Biochemist: The target is a bacterial Smr domain-containing protein, with the sequence MRRNEHQSKRIKVQDEIRLRQLTVDEALFRLEQYLHDAFMAGLIQVIVIHGKGTGTLRRAIQKVLAEHPLVKSFRLGEYGEGGAGVTIVQLADK

The starting nanobody, numbered sequentially like the target, is QVQLVETGGGLVQPGGSLRLSCTASGFTISYYMMTWYRQAPGKQRELVAVILAVTGLTNYTDSVRGRFTISRDNTKNMVYLQMNSLKPEDTAVYYCNVYGGDSWGQGTQVTVSS

Predicted complex (target, then binder):
């Protein structure tokens, strides 16, 4: 099984989302949908995995996060969190 | 209190067009992904179209792609659905909502019939 950390048919919202290897538009669409789902599920902090790459996807994601009303704050990951390949997001209070 | 009022439905022949409007009150739509859903008799409510809050990107269920267009006017707190090339299978009650929202309006009936 290719993704042994996921079970099919789970409805629980995960505290991370992987946006690597997507076009920018696909990633932004999934990001906004995920931020809503995570907020409604009561999550406080989520991890957005975008990769290091050229930085194009990371910058597009962070531009949306800076403008998104459900985002309280965000920062790049530290060592042990995924480094510059991830952005750690604090969601707005419900 | 949150209210959503859908208007613009009606009876139309196949191939015709309708424009649905959704007026939201009690909250500001600019902060949210807005959606149109529809429910045909005996079926579950299904997502038809979505428009993102920040980027304004849109997406559609496959059966309406290329025929329907969702749009929003944040200054009027309104959402729209332009429906072109209507088919009998588009017959349903149409509802707008915040994506994942649990407050529903009465909807607006769209009937496509020869």
């Amino acid at each position: 099984m290719r993704r042994n950390e996921h079970q099919s048919k789970r409805i629980k919202v995960q505290d991370e989302i992987r946006l690597r290897q997507l076009t920018v538009d696909e990633a932004l669409f999934r990001l906004e949908q995920y931020l809503h789902d995570a907020f409604m599920a009561g999550l406080i902090q989520v991890i957005v995995i975008h990769g290091k790459g050229t930085g194009t996807l990371r910058r597009a994601i962070q531009k949306v996060l800076a403008e998104h009303p459900l985002v309280k704050s965000f920062r790049l990951g530290e060592y042990g969190e995924g480094g510059a390949g991830v952005t750690i997001v604090q969601l707005a209070d419900k | 209190q949150v209210q959503l009022v859908e208007t613009g439905g009606g009876l139309v022949q196949p191939g015709g067009s309708l424009r649905l409007s959704c007026t939201a009150s009690g909250f500001t739509i600019s902060y949210y992904m807005m959606t149109w859903y529809r429910q045909a008799p005996g079926k579950q409510r299904e997502l038809v179209a979505v428009i993102l809050a920040v980027t304004g990107l849109t997406n559609y269920t496959d059966s309406v792609r290329g025929r329907f267009t969702i749009s929003r006017d944040n200054t009027k707190n309104m959402v729209y659905l332009q429906m072109n090339s209507l088919k009998p299978e588009d017959t349903a009650v149409y509802y707008c909502n915040v994506y994942g929202g649990d407050s529903w309006g009465q909807g607006t009936q769209v009937t496509v019939s020869s």

Every structure and binding change here is a computational prediction, not an experimental observation.

The first mutant combines Tyr32Phe in CDR1 with Gly56Lys in CDR2. The starting design has no reliable pose, so the old residues' contacts are unknown. Would swapping it for this mutant improve predicted binding?

Structural biologist: Yes, a predicted improvement, and this mutant becomes the parent. Phe32 grazes target His36, while Lys56 makes no lasting contact. Losing the hydroxyl may suit position 32, but neither replacement can be credited alone.

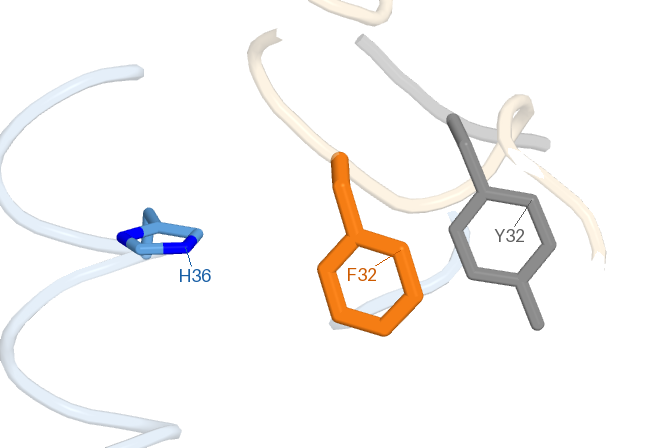
Tyr32Phe beside target His36, with the old side chain gray, the new one orange and target residues blue. Only one of the repeated predictions is pictured each time, with dashes for its possible hydrogen bonds; only those that persist from model to model count as bonds in the text.

Biochemist: Take Tyr31Leu in CDR1 with Gly100Thr in CDR3. Tyr31 rests on target Pro69, and Gly100 has no steady partner. Where does this mutant stand against the parent?

Structural biologist: Behind it in predicted binding, with no dependable pose. Aromatic rings stack well on proline, so losing tyrosine may hurt, though threonine could also constrain CDR3.

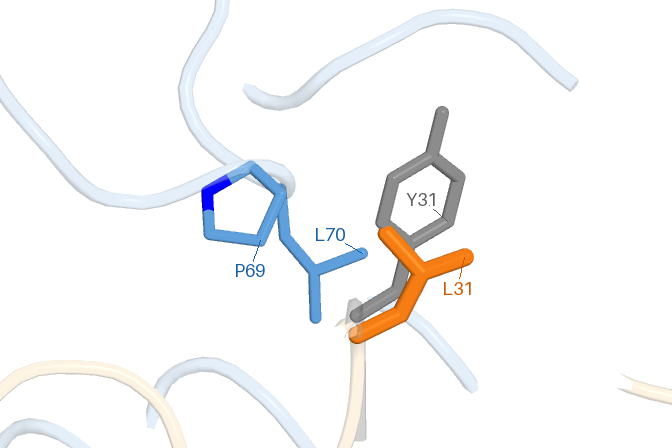
Tyr31Leu with target Pro69 and Leu70.

Biochemist: In CDR2, Thr55 packs against target Leu28 and hydrogen-bonds to target Glu32 through backbone and side chain. Any binding penalty from Thr55Ile?

Structural biologist: Yes, a predicted penalty, and the pose becomes uncertain. Isoleucine has no hydroxyl to offer the glutamate, which probably matters.

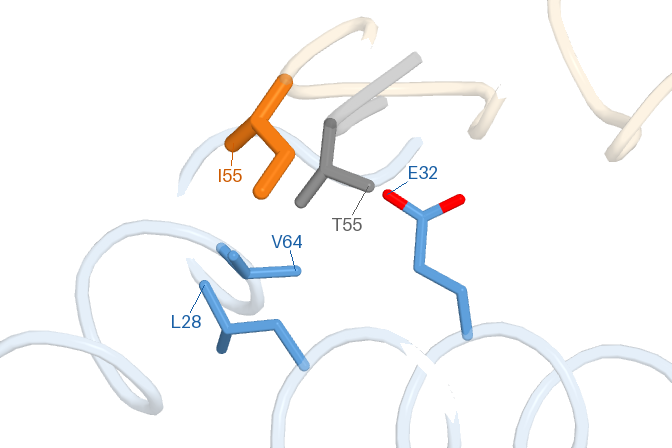
Thr55Ile with target Leu28, Glu32 and Val64.

Biochemist: Its neighbor Val54 makes a backbone hydrogen bond to target Glu32 and packs against that residue, Val64, Glu67 and His68. Would Val54Ser improve on the parent?

Structural biologist: No, a large predicted setback, without a trustworthy pose. Small, polar serine probably cannot fill the space that valine's methyl groups occupy between the target's helices.

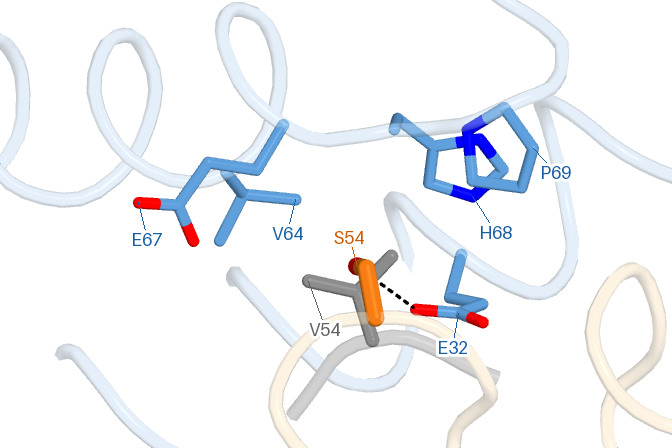
Val54Ser with target Glu32, Val64, Glu67 and His68.

Biochemist: Leu52, also in CDR2, lies against target Phe29 and Glu32. Where does Leu52Val stand?

Structural biologist: Far ahead in the predictions, so it becomes the parent. Valine keeps the same partners, while binder Met33 gains a backbone hydrogen bond to target His36 and binder Leu57 now packs on target Leu28. The shorter side chain seems to let the surrounding loops settle against the target.

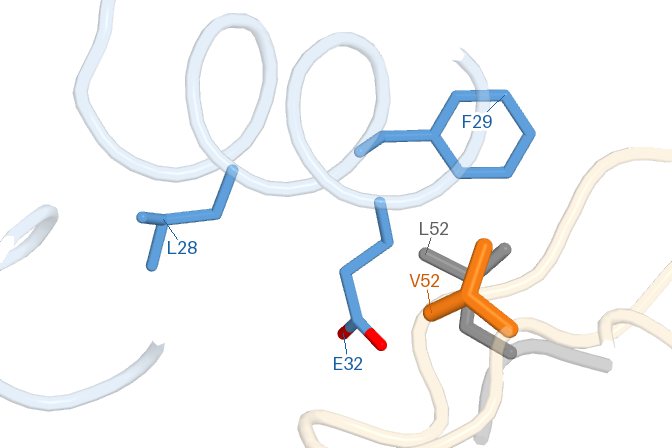
Leu52Val with target Leu28, Phe29 and Glu32.

Biochemist: With Val52 now against target Phe29 and Glu32, is there any penalty from Val52His?

Structural biologist: Yes, a heavy predicted penalty, and no reliable pose emerges. Histidine's ring is likely too bulky and polar for this snug spot.

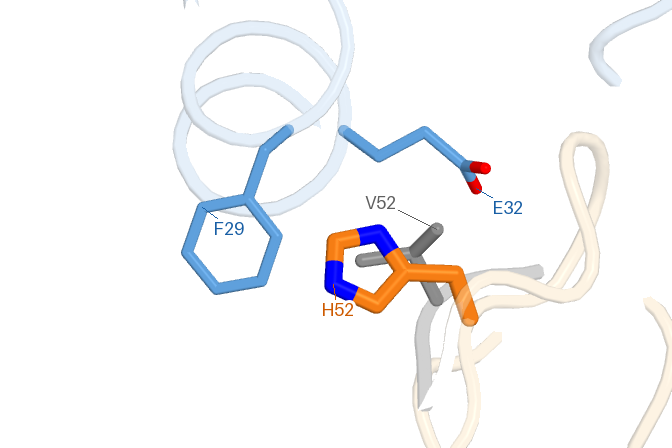
Val52His with target Phe29 and Glu32.

Biochemist: Thr58 in CDR2 only brushes target Phe29. Would Thr58Phe be an improvement?

Structural biologist: No, a predicted setback. Phenylalanine also just brushes Phe29, so the ring adds no real packing. The contacts don't explain the loss.

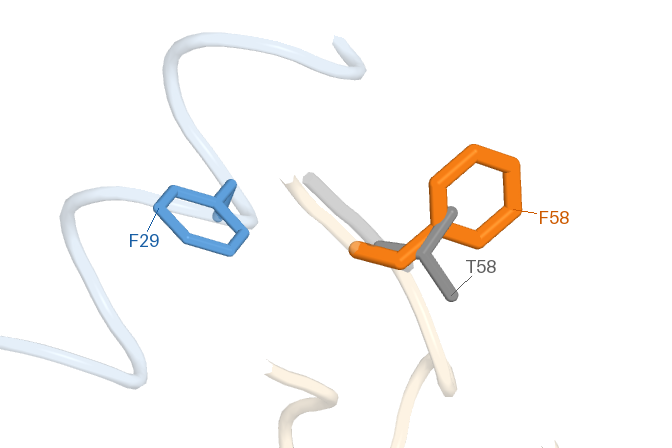
Thr58Phe with target Phe29.

Biochemist: Consider Met33Ile in CDR1 with Val52Gly. Met33 packs on target Gln33 and His36, with that backbone bond to His36, and Val52 meets target Phe29 and Glu32. How does this mutant compare?

Structural biologist: It is predicted far behind the parent, with an unresolved pose. Glycine may leave a cavity, and branched isoleucine may fit poorly where flexible methionine lies. Either could be responsible.

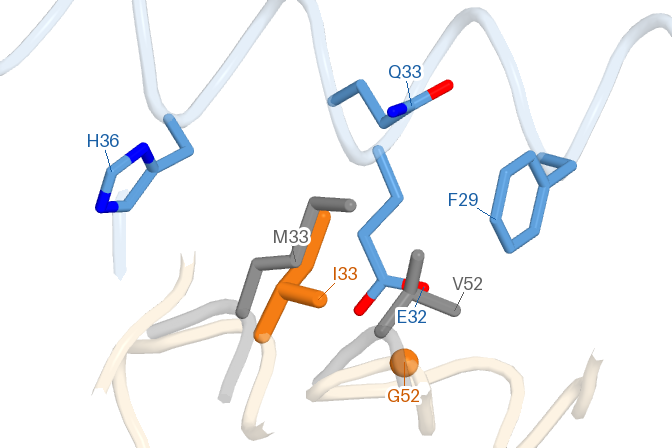
Met33Ile and Val52Gly with target Phe29, Glu32, Gln33 and His36.

Biochemist: Any penalty from Val52Ala alone, at that same contact with target Phe29 and Glu32?

Structural biologist: Yes, a large one in the model. Alanine keeps Glu32 but loses Phe29. Binder Met33 picks up Phe29 and gives up its packing and backbone bond with target His36, while binder Thr55 reaches target Val64. Alanine appears too small, with the neighbors rearranging around the gap.

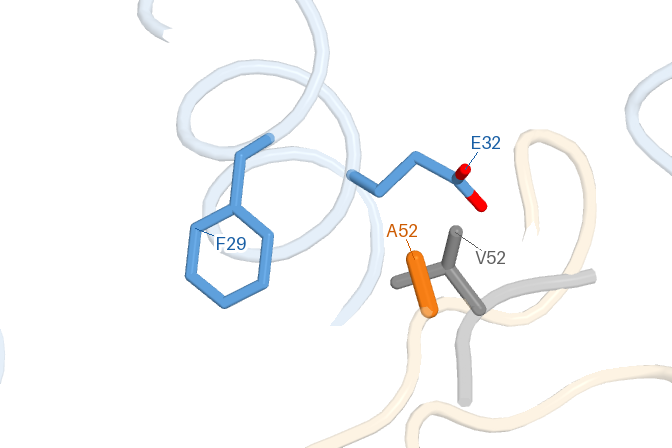
Val52Ala with target Phe29 and Glu32.

Biochemist: In this parent, binder Phe32 packs against target His36 and Phe39. Would Phe32Met improve binding?

Structural biologist: No, the prediction is a setback. Methionine only skims target His36 and Met40, and binder Met33 loses its backbone bond to His36. A flat ring probably suits these aromatic partners better and steadies CDR1.

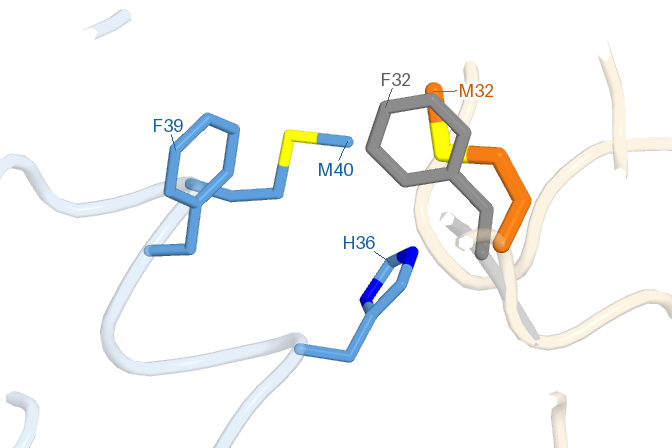
Phe32Met with target His36, Phe39 and Met40.

Biochemist: Now Tyr31His with Leu57Phe. Tyr31 covers target Pro69 and Leu70, while Leu57 in CDR2 sits on target Asp25, Leu28 and Phe29. Where does the pair stand?

Structural biologist: Far behind the parent, as modelled. Both new residues keep the same partners, so the contacts don't account for it. Histidine is less hydrophobic and phenylalanine bulkier, but their effects can't be separated.

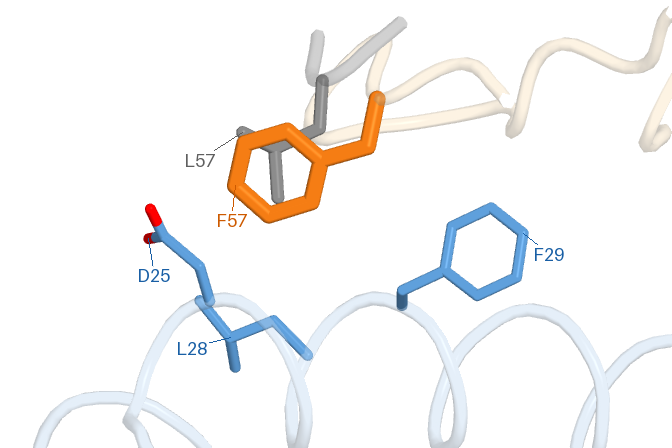
Leu57Phe with target Asp25, Leu28 and Phe29.

Biochemist: Any penalty from Phe32Gln with Val52Lys? The old residues contact target His36 and Phe39, and target Phe29 and Glu32, respectively.

Structural biologist: Yes, a severe predicted penalty, with no credible pose. Both put polar groups into packing sites. Lysine could in principle pair with target Glu32, but is probably too long here. The blame can't be apportioned.

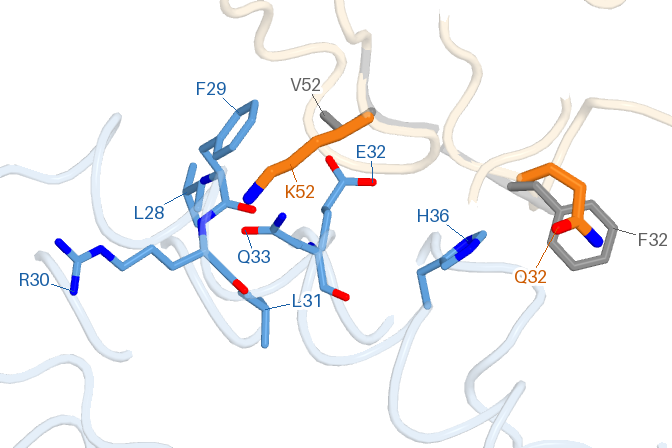
Val52Lys and Phe32Gln, laid onto the parent's pose, with target Phe29, Glu32, Gln33 and His36.

Biochemist: Val50 in CDR2 also leans on target Phe29. Would Val50Thr be a step up?

Structural biologist: No, it's predicted to be a lateral change, so the parent stays. Threonine touches Phe29 only lightly. Its valine-like shape may be enough at this position.

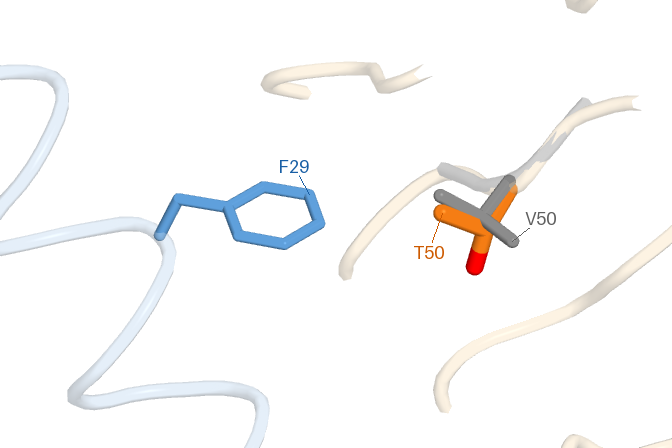
Val50Thr with target Phe29.

Biochemist: Back to Thr55, which packs on target Leu28 and hydrogen-bonds to target Glu32. Where does Thr55Val stand?

Structural biologist: Far behind in predicted binding. Valine keeps the Leu28 packing and the backbone bond, but the side-chain bond to Glu32 goes, and binder Met33 loses its hold on target His36. The two side chains have nearly the same shape, which points to the hydroxyl as the important feature.

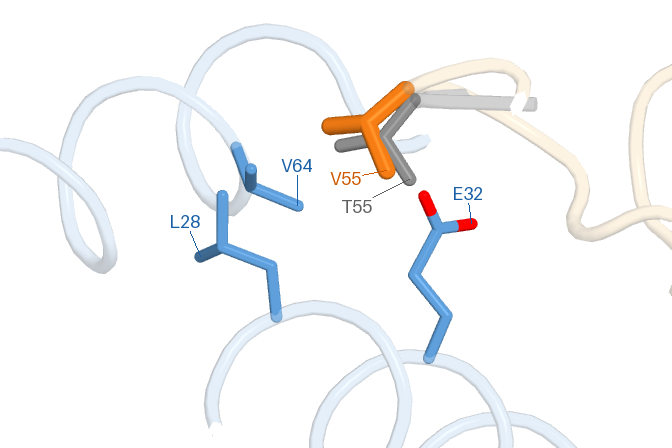
Thr55Val with target Leu28, Glu32 and Val64.

Biochemist: Any penalty from Val52Gly with Val54Ile? Val52 touches target Phe29 and Glu32, and Val54 sits among target Glu32, Val64, Glu67 and His68.

Structural biologist: Yes, a large predicted penalty, and the pose shifts. Gly52 hardly reaches Glu32, and Ile54 keeps its backbone bond there but loses Val64. Binder Met33 gains packing on target Phe29 and Glu32 while losing its bond to His36, and binder Tyr99 gains packing on target Gln33. This resembles Val52Ala, so a gap at 52 is a plausible cause, though isoleucine may contribute.

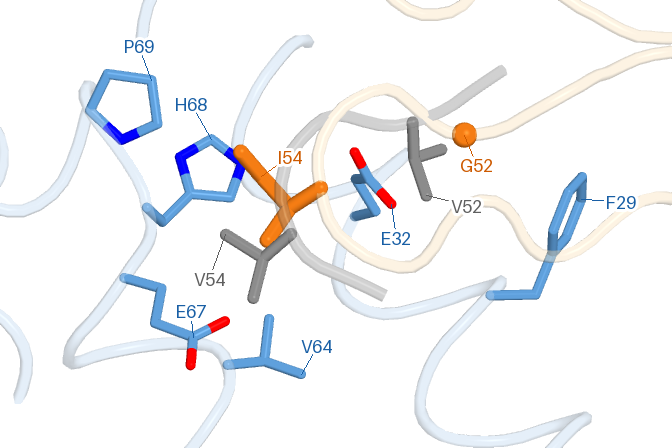
Val54Ile and Val52Gly with target Phe29, Glu32, Val64, Glu67 and His68.

Biochemist: Would Thr55Trp, at that site beside target Leu28 and Glu32, improve on the parent?

Structural biologist: No, a major predicted setback. Tryptophan keeps Leu28 and the backbone bond and adds target Lys63 and Val64, while binder Tyr99 packs on target Gln33. But the side-chain bond to Glu32 disappears, as do binder Met33's contacts with target His36. Extra surface apparently can't replace the hydroxyl.

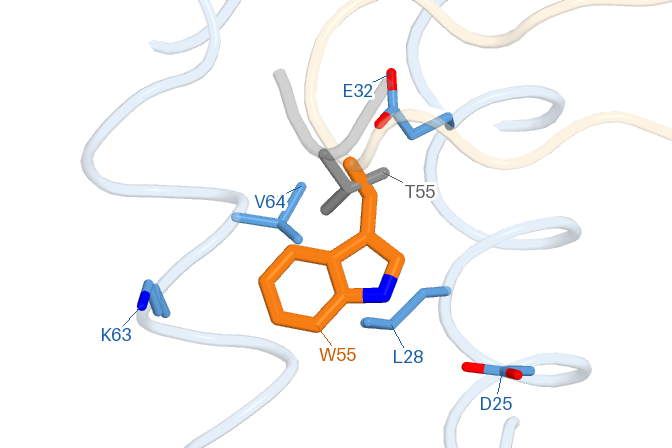
Thr55Trp with target Leu28, Glu32, Lys63 and Val64.

Biochemist: Tyr99 in CDR3 hydrogen-bonds to target Gln33, packs on target His36 and makes a backbone bond to it. Where does Tyr99Pro stand?

Structural biologist: Ahead in predicted binding, and it becomes the parent. Proline gives up the Gln33 bond but keeps the packing and backbone bond with His36. It may stiffen this short loop in a useful shape, although the contacts alone don't explain the gain.

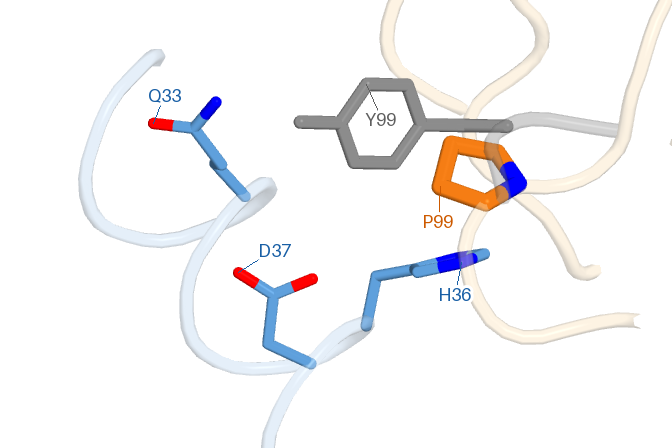
Tyr99Pro with target Gln33, His36 and Asp37.

Biochemist: Next door, Gly100 just grazes target Met40. Any penalty from Gly100Arg?

Structural biologist: Yes, a penalty is predicted. Arginine packs on target Asp37 and Met40 and forms a salt bridge with Asp37, yet binder Met33 loses its backbone bond to target His36. An exposed salt bridge often gains little, perhaps too little to offset that loss.

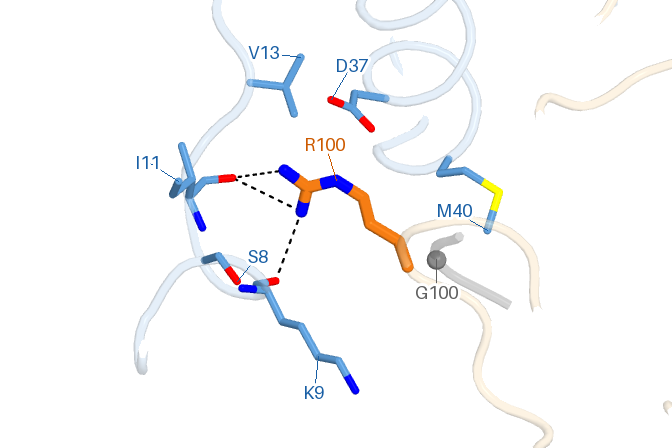
Gly100Arg with target Asp37 and Met40.

Biochemist: Take Met33Glu with Asn59Met. Met33 lies on target Gln33 and His36, with its backbone bond to His36, and Asn59 in CDR2 rests on target Phe29. Would this mutant be an improvement?

Structural biologist: No, a lateral change in the predictions, so the parent stays. Glu33 keeps those contacts and adds a hydrogen bond to target Gln33, and Met59 still meets Phe29. Both positions may be tolerant, or opposing effects may cancel.

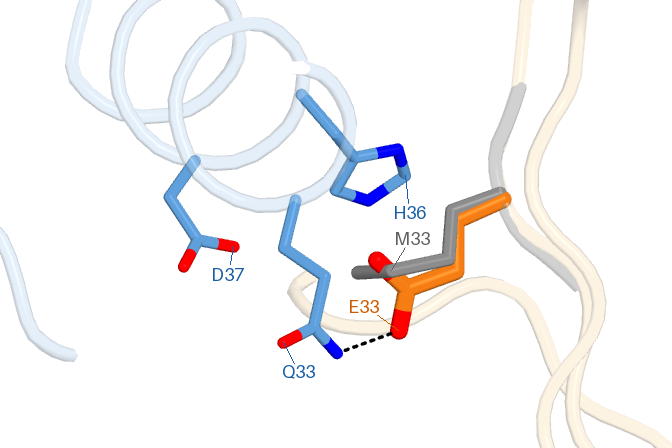
Met33Glu with target Gln33, His36 and Asp37.

Biochemist: Which design comes out best overall?

Structural biologist: The one carrying Tyr32Phe, Gly56Lys, Leu52Val and Tyr99Pro. It is predicted to bind far better than the starting design and has a confidently modelled interface. Its sequence is QVQLVETGGGLVQPGGSLRLSCTASGFTISYFMMTWYRQAPGKQRELVAVIVAVTKLTNYTDSVRGRFTISRDNTKNMVYLQMNSLKPEDTAVYYCNVPGGDSWGQGTQVTVSS

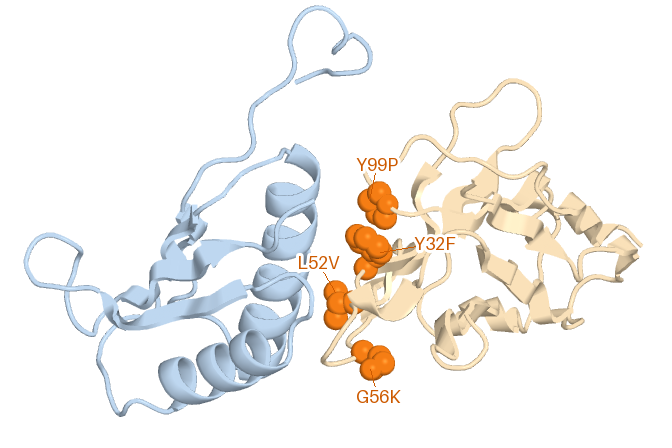
The final complex, with the target pale blue, the binder pale orange and side chains that differ from the start as orange spheres.

Biochemist: So what does this target want from a binder?

Structural biologist: The predictions favor a close fit along the target helix running from Asp25 to Met40. In CDR2, the backbone of binder residues 53 to 55 hydrogen-bonds to target Glu32, and position 55 wants threonine's hydroxyl for that same glutamate. Position 52 wants a compact hydrophobic side chain against target Phe29, with valine favored over leucine, histidine and alanine. Valine also suits position 54, against target Val64, Glu67 and His68, while Leu57 covers target Leu28 and Phe29.

Target His36 is the other anchor, met by the ring of binder Phe32, by Pro99 and by the backbone of residue 33. That backbone bond from residue 33 disappears in several mutants predicted to be weaker. Binder Tyr31 covers target Pro69 and Leu70, though it is never replaced alone. Position 50 accepts threonine, and positions 33 and 59 tolerate a joint change.

The predictions argue against resizing position 52, putting serine at 54, removing the hydroxyl at 55 or the ring at 32, and adding bulk at 58 or 100. New contacts, even a salt bridge, bring no predicted benefit when the existing hold on target Glu32 or His36 is loosened.